The target was an isochorismatase from Ruminococcus. Its binding site lay mostly in loops, where neighbouring aromatic side chains were bordered by charged and polar residues. All structures and binding outcomes described here were computed predictions, and none was measured experimentally.

Target sequence: MRFLLIIDMQEDYTGENRNRKRFPYDIEPLIDNVNNRIDSYSREHIVYIKNQFFWESPKREKSLSKGMNVVSDQIFTKRNNNSFKNIEFASFLREKNVTELEIIGIDGNYCVKATAIAASKAGYEVFLNENCIGIADTKKFRKSKMKMKRIGVRFL

Starting minibinder, 68 residues: GASAFEALGSPFPREQLRFSADEARFQWRRYNRTHGTRLSFREYARREYKNGAPFTPDQLADMMLRLL

Computed backbone of the complex, before any changes:
Amino acid sequence: MRFLLIIDMQEDYTGENRNRKRFPYDIEPLIDNVNNRIDSYSREHIVYIKNQFFWESPKREKSLSKGMNVVSDQIFTKRNNNSFKNIEFASFLREKNVTELEIIGIDGNYCVKATAIAASKAGYEVFLNENCIGIADTKKFRKSKMKMKRIGVRFL
Amino acid sequence: GASAFEALGSPFPREQLRFSADEARFQWRRYNRTHGTRLSFREYARREYKNGAPFTPDQLADMMLRLL
């Protein structure tokens, strides 16, 4: 069973007041591509991951990206680049008998990469859709992509 | 650098801490700009990291100073 995992698509990083140095994405095409992938999955097979920095209160609300389709309430928050450090998320995937993950969102060199590598090492078959991944540093991503491929991550 | 966060027992990789510190600085400066305030980072941290924050405002300020 394949789930769609959407990483860090939140107003902090995609909104008009974002830190454009760190999040220089072309937001509208990214969100359009993400929405097209969301439309390809049953809502029960869609999971959203929010990032929360180490200095942020756990009570601070984090809004998912404006314009992105939010079609499930399967939403988890992480404080590590690796989403599998959230034990509730990891247990949720096991309880749902998930075997395959398509991972999309931001950033391809950080949270997406860390989660993809961890998922592969945990035994999931991992697929990345590069059109649905925000990448601030494309030169660095060439190296990240090669590392992920060597670990067994597949690129669609 | 890294020793400050290691002394405070951070569970996060160094690269993640630097990214987080850069974002915290950005949000602090944006807060002052949009609200017309001149809060120090410690003052800002006290507003932002009330109940439930994993670090005290002073711990965060010390970490930021060593990462910047």

The binder's second helix made most of the initial contacts, including those with target Arg22, Phe23 and Phe53, while residues from several segments surrounded target Phe54 and Trp55. Each variant was made from, and compared with, the best design so far, termed the baseline.

## Round 1

There was reason to expect that p.Phe26Met, p.Arg30Leu, p.Tyr49His and p.Phe55Tyr together weakened binding. Binder Phe26 had rested against target Arg18 and Asn19, and binder Arg30 had donated a hydrogen bond to the backbone of target Asn17, which a leucine side chain cannot do. The variant could not be placed reliably, leaving the cause unresolved.

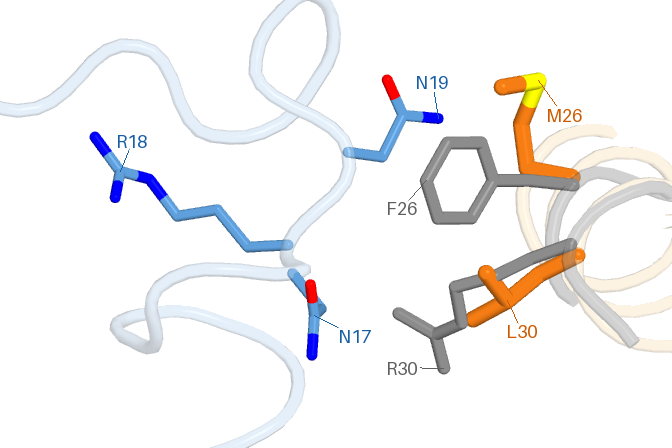
The p.Phe26Met and p.Arg30Leu sites, with old side chains in gray, new ones in orange and target Asn17, Arg18 and Asn19 in blue. Each close-up shows one of several predicted models, with close polar atoms joined by dashes; the text counts only contacts that most of the models share.

## Round 2

If p.Tyr49Arg, p.Lys50Ala, p.Phe55Gln and p.Leu60Glu were applied, binding was predicted to fall. Binder Phe55 and Leu60 had covered target Phe54 and Trp55, respectively. No dependable complex emerged, but polar or charged replacements plausibly made poor partners for these rings.

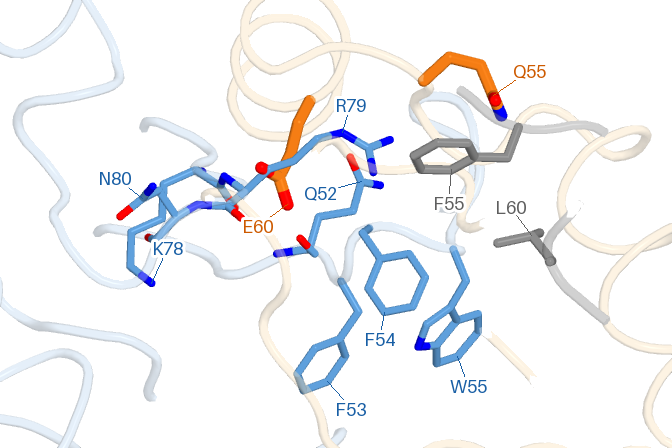
The p.Leu60Glu and p.Phe55Gln mutations overlaid on the baseline pose near target Phe53, Phe54 and Trp55.

## Round 3

The set p.Phe12Asn, p.Ala21Gly, p.Phe26Ile and p.Glu48Ile appeared detrimental to predicted binding. Binder Phe12 had contacted target Phe54 and Arg79, and binder Glu48 had formed a salt bridge with target Arg60. Losing that ring and charge may have mattered, as may glycine's tendency to loosen a helix, although the new arrangement was uncertain.

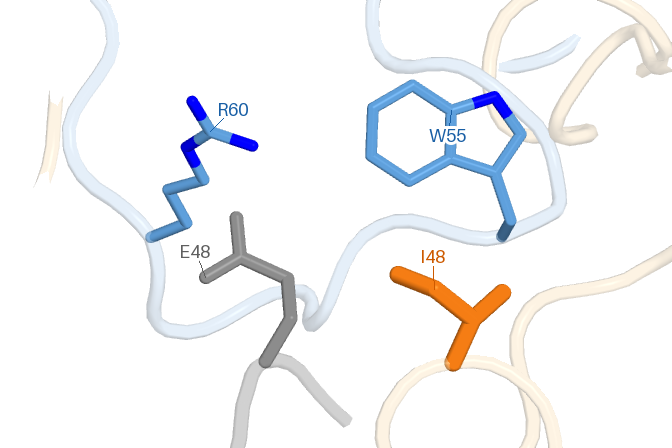
The p.Glu48Ile mutation superposed on the baseline pose beside target Trp55 and Arg60.

## Round 4

With p.Gly52Ala, the binder was predicted to be roughly on par with the baseline. The loop glycine had only grazed target Ser57 and Pro58, whereas alanine lay against target Trp55. Hydrogen bonds from binder Gln27 and Asn51 to target Arg60 and Ser57 disappeared, perhaps offsetting the added packing. The mutation was not retained.

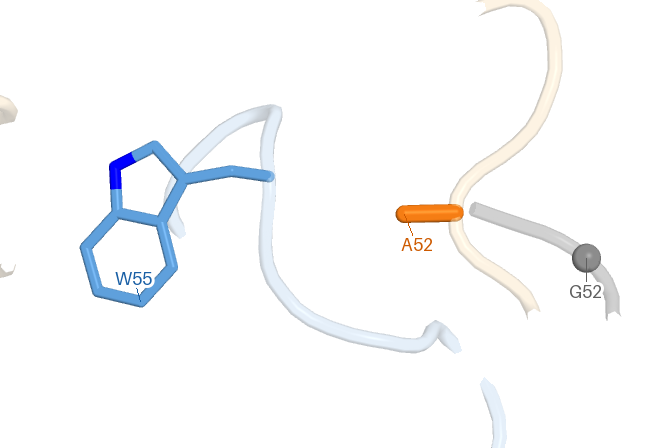
The p.Gly52Ala site beside target Trp55, with the earlier binder laid onto the new pose.

## Round 5

On this prediction, p.Phe55Asp would make binding weaker. The binder's loop phenylalanine had packed against target Phe54. Although the variant had no trustworthy placement, this single mutation suggested that a small, charged group could not replace nonpolar surface there.

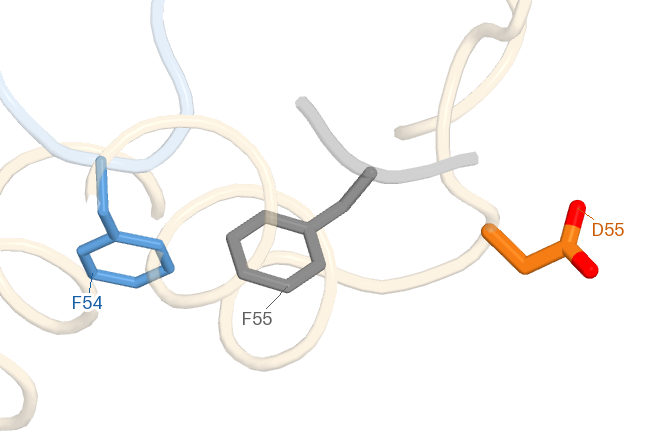
The p.Phe55Asp mutation on the baseline pose, next to target Phe54.

## Round 6

There was reason to expect that p.Phe19Leu, p.Ser20Ala, p.Asp22Arg and p.Arg30Ala left binding neither stronger nor weaker. Binder Leu19 still met target Arg22 but exchanged target Phe23 and Phe53 for Tyr110, and binder Ala20 preserved the serine's contacts. The salt bridge to target Arg22 and the hydrogen bond to target Asn17 were lost, so neither seemed indispensable, although new packing by binder Leu8 and Ala53 may have compensated. The baseline was kept.

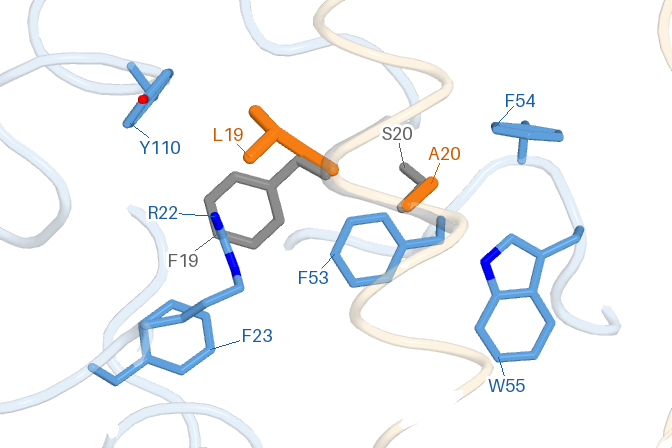
The p.Ser20Ala and p.Phe19Leu sites among target Arg22, Phe23, Phe53, Phe54, Trp55 and Tyr110.

## Round 7

If p.Phe5Ile, p.Ser20Thr, p.Tyr44Ala and p.Lys50His were introduced, binding was expected to decline. Binder Phe5 had touched target Phe54, while binder Ser20 had sat against target Phe53 and Phe54. Branched threonine might have crowded that spot, but there was no reliable pose with which to check this.

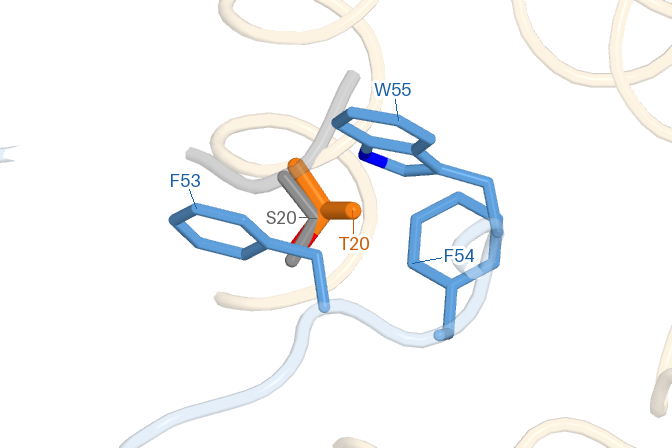
The p.Ser20Thr mutation overlaid on the baseline pose with target Phe53, Phe54 and Trp55.

## Round 8

The mutation p.Tyr49Phe appeared highly beneficial to predicted binding and entered the baseline. Binder Tyr49, in a loop, had made no persistent target contact, whereas phenylalanine packed against target Trp55. Removing the hydroxyl probably let the ring settle into nonpolar surroundings.

The adjacent binder residues Glu48 and Lys50 gained main-chain hydrogen bonds with the backbone of target Ser57 and Trp55, respectively, and binder Gln27 bonded to target Glu56. These gains seemingly outweighed the contacts that binder Gln16 lost with target Arg79, Asn80 and Asn81.

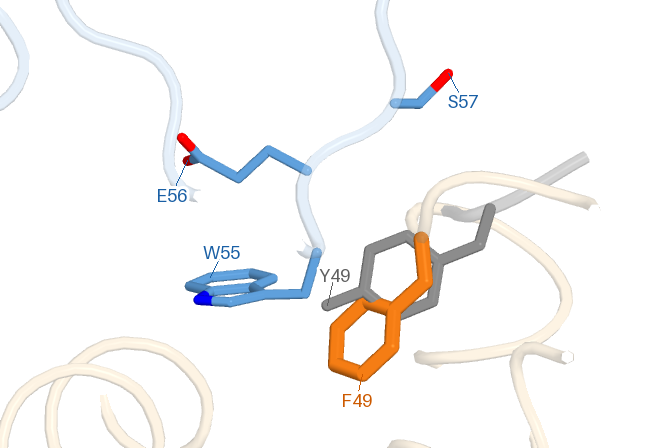
The p.Tyr49Phe site with target Trp55, Glu56 and Ser57.

## Round 9

With p.Arg18His, p.Phe26Asp and p.Lys50Phe, the design was predicted to be a far poorer binder than the baseline. Binder Arg18 had lacked a stable target contact, and binder Lys50 had bonded through its backbone. Suspicion therefore fell on removing the binder's Phe26 ring from target Arg18 and Asn19, though no credible complex was available to support this.

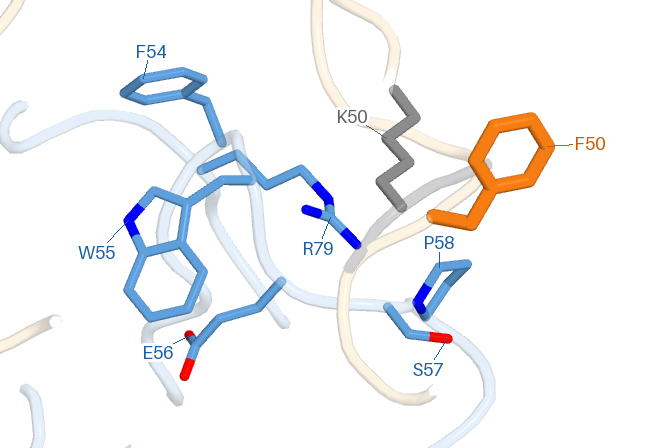
The p.Lys50Phe mutation on the baseline pose near target Trp55, Ser57 and Pro58.

## Round 10

On this prediction, p.Phe12Tyr, p.Glu23Ile, p.Gln27Arg and p.Lys50Tyr would make binding stronger, and all four were carried forward. In the binder's second helix, Ile23 gave up glutamate's hydrogen bond to target Asn19 but packed against target Asn19, Arg22, Phe23 and Trp55. Binder Arg27 replaced a hydrogen bond to target Glu56 with salt bridges to target Asp12 and Glu56, despite the nearby positive charge of target Lys62.

Binder Tyr50 kept its backbone bond and added packing against target Trp55 and Pro58, while binder Tyr12 stayed on target Phe54. Broader nonpolar contact and charge pairing may both have helped, even as binder Glu15 lost its salt bridge to target Lys140.

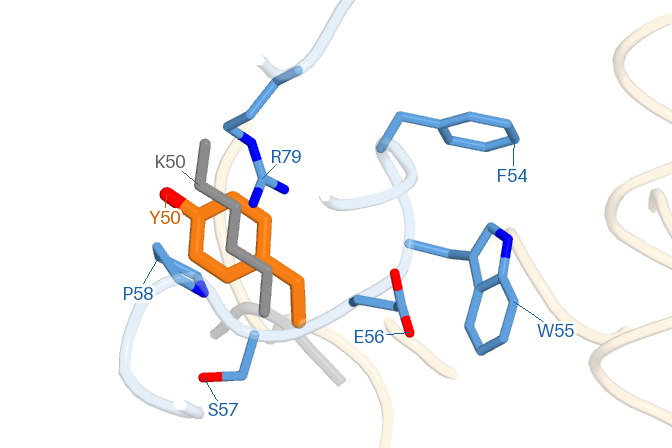
The p.Lys50Tyr site alongside target Phe54 to Pro58 and Arg79.

## Round 11

There was reason to expect that p.Tyr12Val, p.Phe19Glu, p.Glu48Gln and p.Tyr50Ile made binding much weaker. The mutations removed rings that had contacted target Phe54, Phe23, Phe53 and Trp55, along with the charge paired with target Arg60. The variant's position was uncertain, and any of these losses could have contributed.

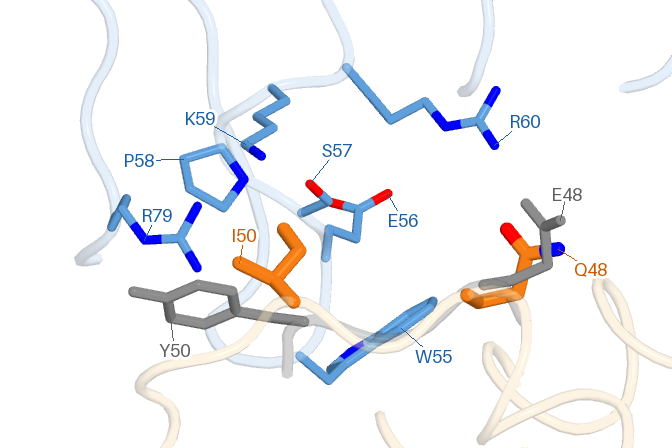
The p.Tyr50Ile and p.Glu48Gln mutations superposed on the baseline pose near target Trp55, Pro58 and Arg60.

## Round 12

If p.Pro11Ile, p.Asn51Asp and p.Met64Leu were applied, binding was predicted to rise, and this variant became the baseline. In the binder's fourth helix, Met64 had contacted target Trp55, whereas leucine reached both Phe54 and Trp55. Binder Leu8 also gained contact with target Phe54, binder Gln16 packed against target Asn81, and binder Tyr12 bonded to the backbone of target Arg79. A closer fit around the aromatic pair was a plausible explanation, but binder positions 11 and 51, neither in steady contact, could have acted indirectly.

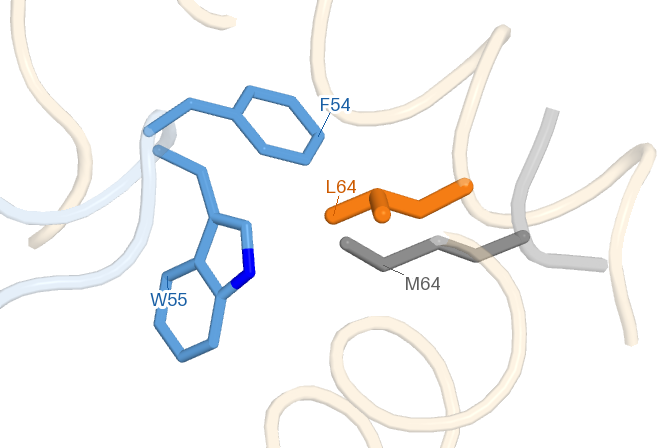
The p.Met64Leu site beside target Phe54 and Trp55.

## Round 13

Together, p.Tyr12Asp, p.Glu15Ala, p.Asp22Arg and p.Phe49Tyr appeared severely detrimental to modelled binding. No reliable structure resulted, but restoring the hydroxyl at binder position 49 probably undid the gain of round 8. The set also took a ring away from target Phe54 and removed the acidic partners that target Lys140 and Arg22 both had in this baseline.

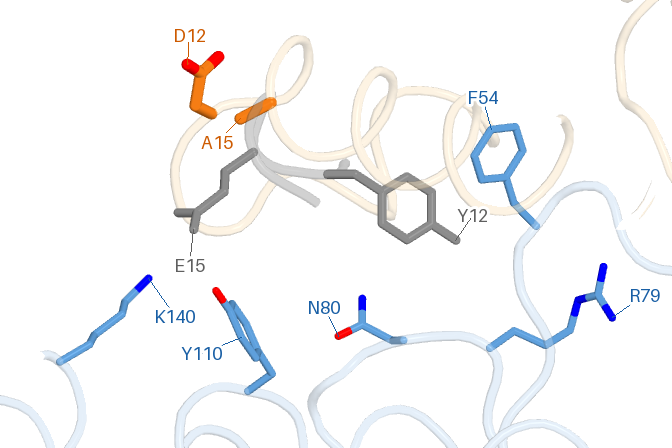
The p.Tyr12Asp and p.Glu15Ala mutations on the baseline pose with target Phe54, Arg79, Tyr110 and Lys140.

## Round 14

With p.Tyr12Thr, p.Phe19Gln and p.Tyr50Trp, the design was expected to bind far more poorly than the baseline. Binder Thr12 lost the tyrosine's contacts with target Phe54 and Arg79, and binder Gln19 left target Phe23 and Phe53 for Tyr110. Binder Trp50 kept the existing contacts and also reached target Arg79, making the two lost rings the likelier cause.

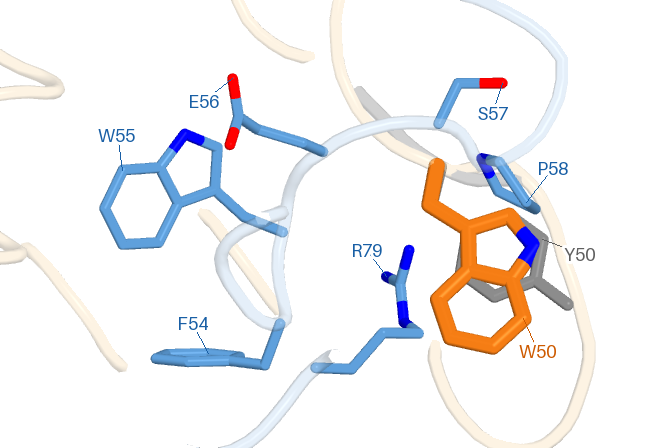
The p.Tyr50Trp site near target Trp55, Ser57, Pro58 and Arg79.

## Round 15

On this prediction, p.Leu8Val, p.Phe19Val and p.Phe26Val would make binding far weaker. Binder Val8 still touched target Phe54, but binder Val19 no longer reached target Phe23 or Phe53, and binder Val26 lost target Arg18. Valine was probably too short to span these surfaces, and its branching is also unfavourable in helices.

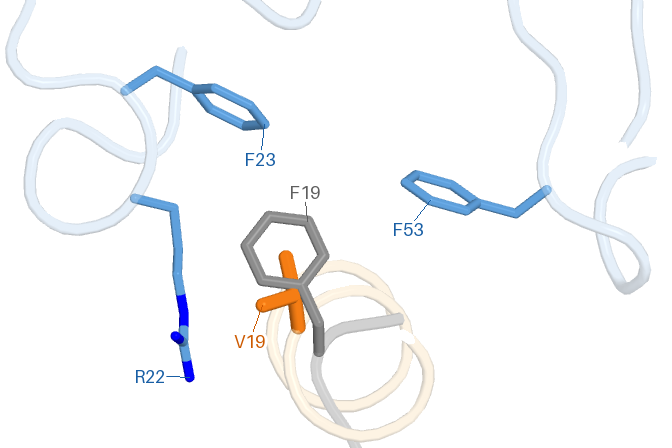
The p.Phe19Val site with target Arg22, Phe23 and Phe53.

## Round 16

There was reason to expect that p.Leu8Phe, p.Gln16Asn, p.Ser20Leu and p.Leu64Met greatly weakened binding. The shorter binder Asn16 lost glutamine's hydrogen bond and packing with target Asn81, binder Met64 lost target Phe54, and binder Tyr12 no longer bonded to target Arg79. Binder Phe8 and Leu20 both touched target Phe54, but their extra bulk may have disturbed the surrounding fit.

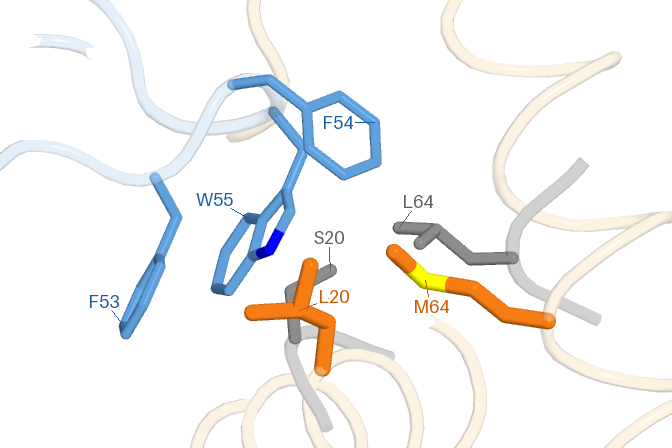
The p.Ser20Leu and p.Leu64Met sites around target Phe53, Phe54 and Trp55.

## Round 17

If p.Thr34Glu was applied, predicted binding stayed about level. Binder Thr34, in the second helix, had no lasting target contact, and glutamate merely brushed target Asn17. The position seemed peripheral, and the mutation was not kept.

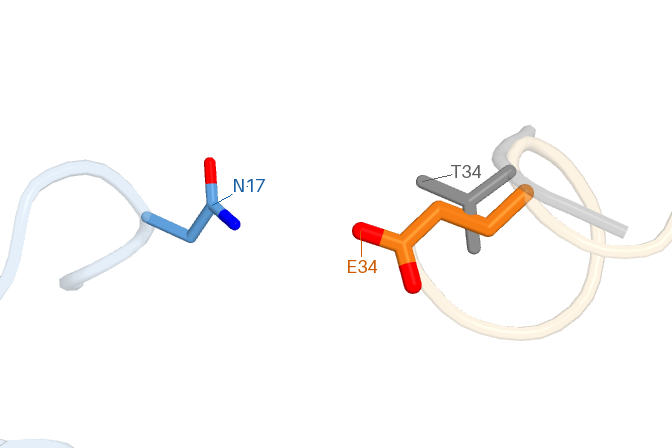
The p.Thr34Glu site and target Asn17.

## Round 18

The combination of p.Ala24Glu, p.Phe26Gly, p.Leu60Ile and p.Leu64Met appeared strongly detrimental to predicted binding. Binder Ala24 had lain against target Trp55, where a larger, charged residue would probably fit badly, and both binder leucines had contacted target Phe54 and Trp55. Glycine also offered no side chain to target Arg18 and Asn19. The variant could not be positioned with confidence, and these effects could not be separated.

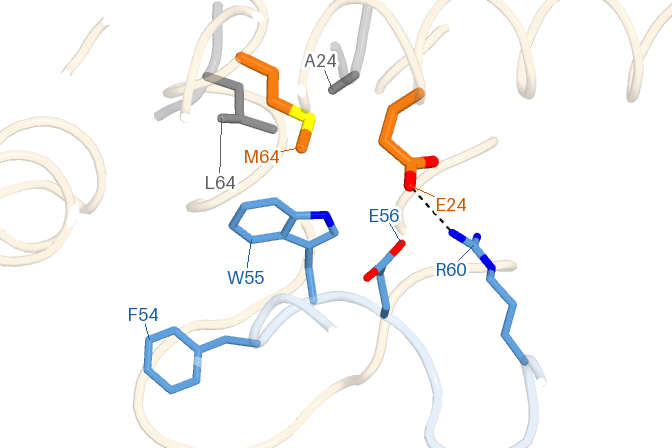
The p.Ala24Glu and p.Leu64Met mutations overlaid on the baseline pose near target Phe54, Trp55, Glu56 and Arg60.

## The resulting design and the target's preferences

The best design overall came from round 12. It had a confidently modelled interface and was predicted to bind far better than the start, from which it differed by p.Pro11Ile, p.Phe12Tyr, p.Glu23Ile, p.Gln27Arg, p.Tyr49Phe, p.Lys50Tyr, p.Asn51Asp and p.Met64Leu.

Final sequence: GASAFEALGSIYPREQLRFSADIARFRWRRYNRTHGTRLSFREYARREFYDGAPFTPDQLADMLLRLL

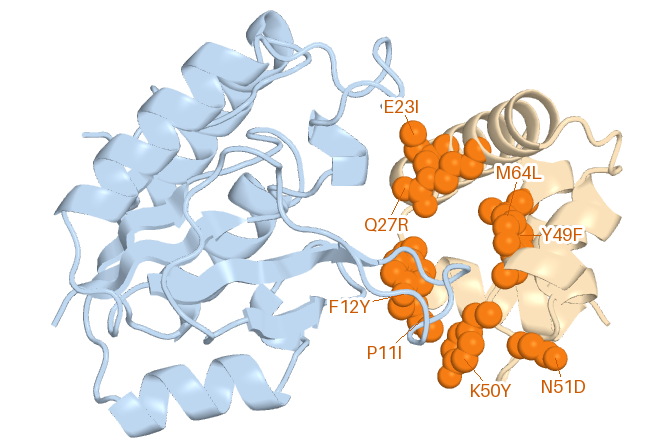
The final complex, with the target in pale blue, the binder in pale orange and side chains that differ from the start as orange spheres.

The predictions chiefly favoured a nonpolar enclosure for target Phe54 and Trp55. The clearest evidence was for phenylalanine over tyrosine at binder position 49. Binder leucines 8, 17, 60 and 64, aromatic Tyr12 and small Ala24 completed the enclosure, while binder Tyr50 paired its backbone with target Trp55 and packed against target Pro58.

Along the binder's second helix, the favoured designs had large hydrophobic residues at 19 and 26, a small residue at 20, isoleucine at 23, glutamine at 16 to reach target Asn81, and arginine at 27 to pair with target Asp12 and Glu56. These preferences were less certain because they rested on grouped mutations. Binder Glu15, Asp22 and Glu48 matched target Lys140, Arg22 and Arg60, although one variant lost the pairing with target Arg22 at no net predicted cost.

The predictions argued against aspartate at binder position 55 and, more tentatively, against acidic residues at 24 or 60, short or polar non-aromatic replacements at 12, 19 and 26, and added bulk at 20.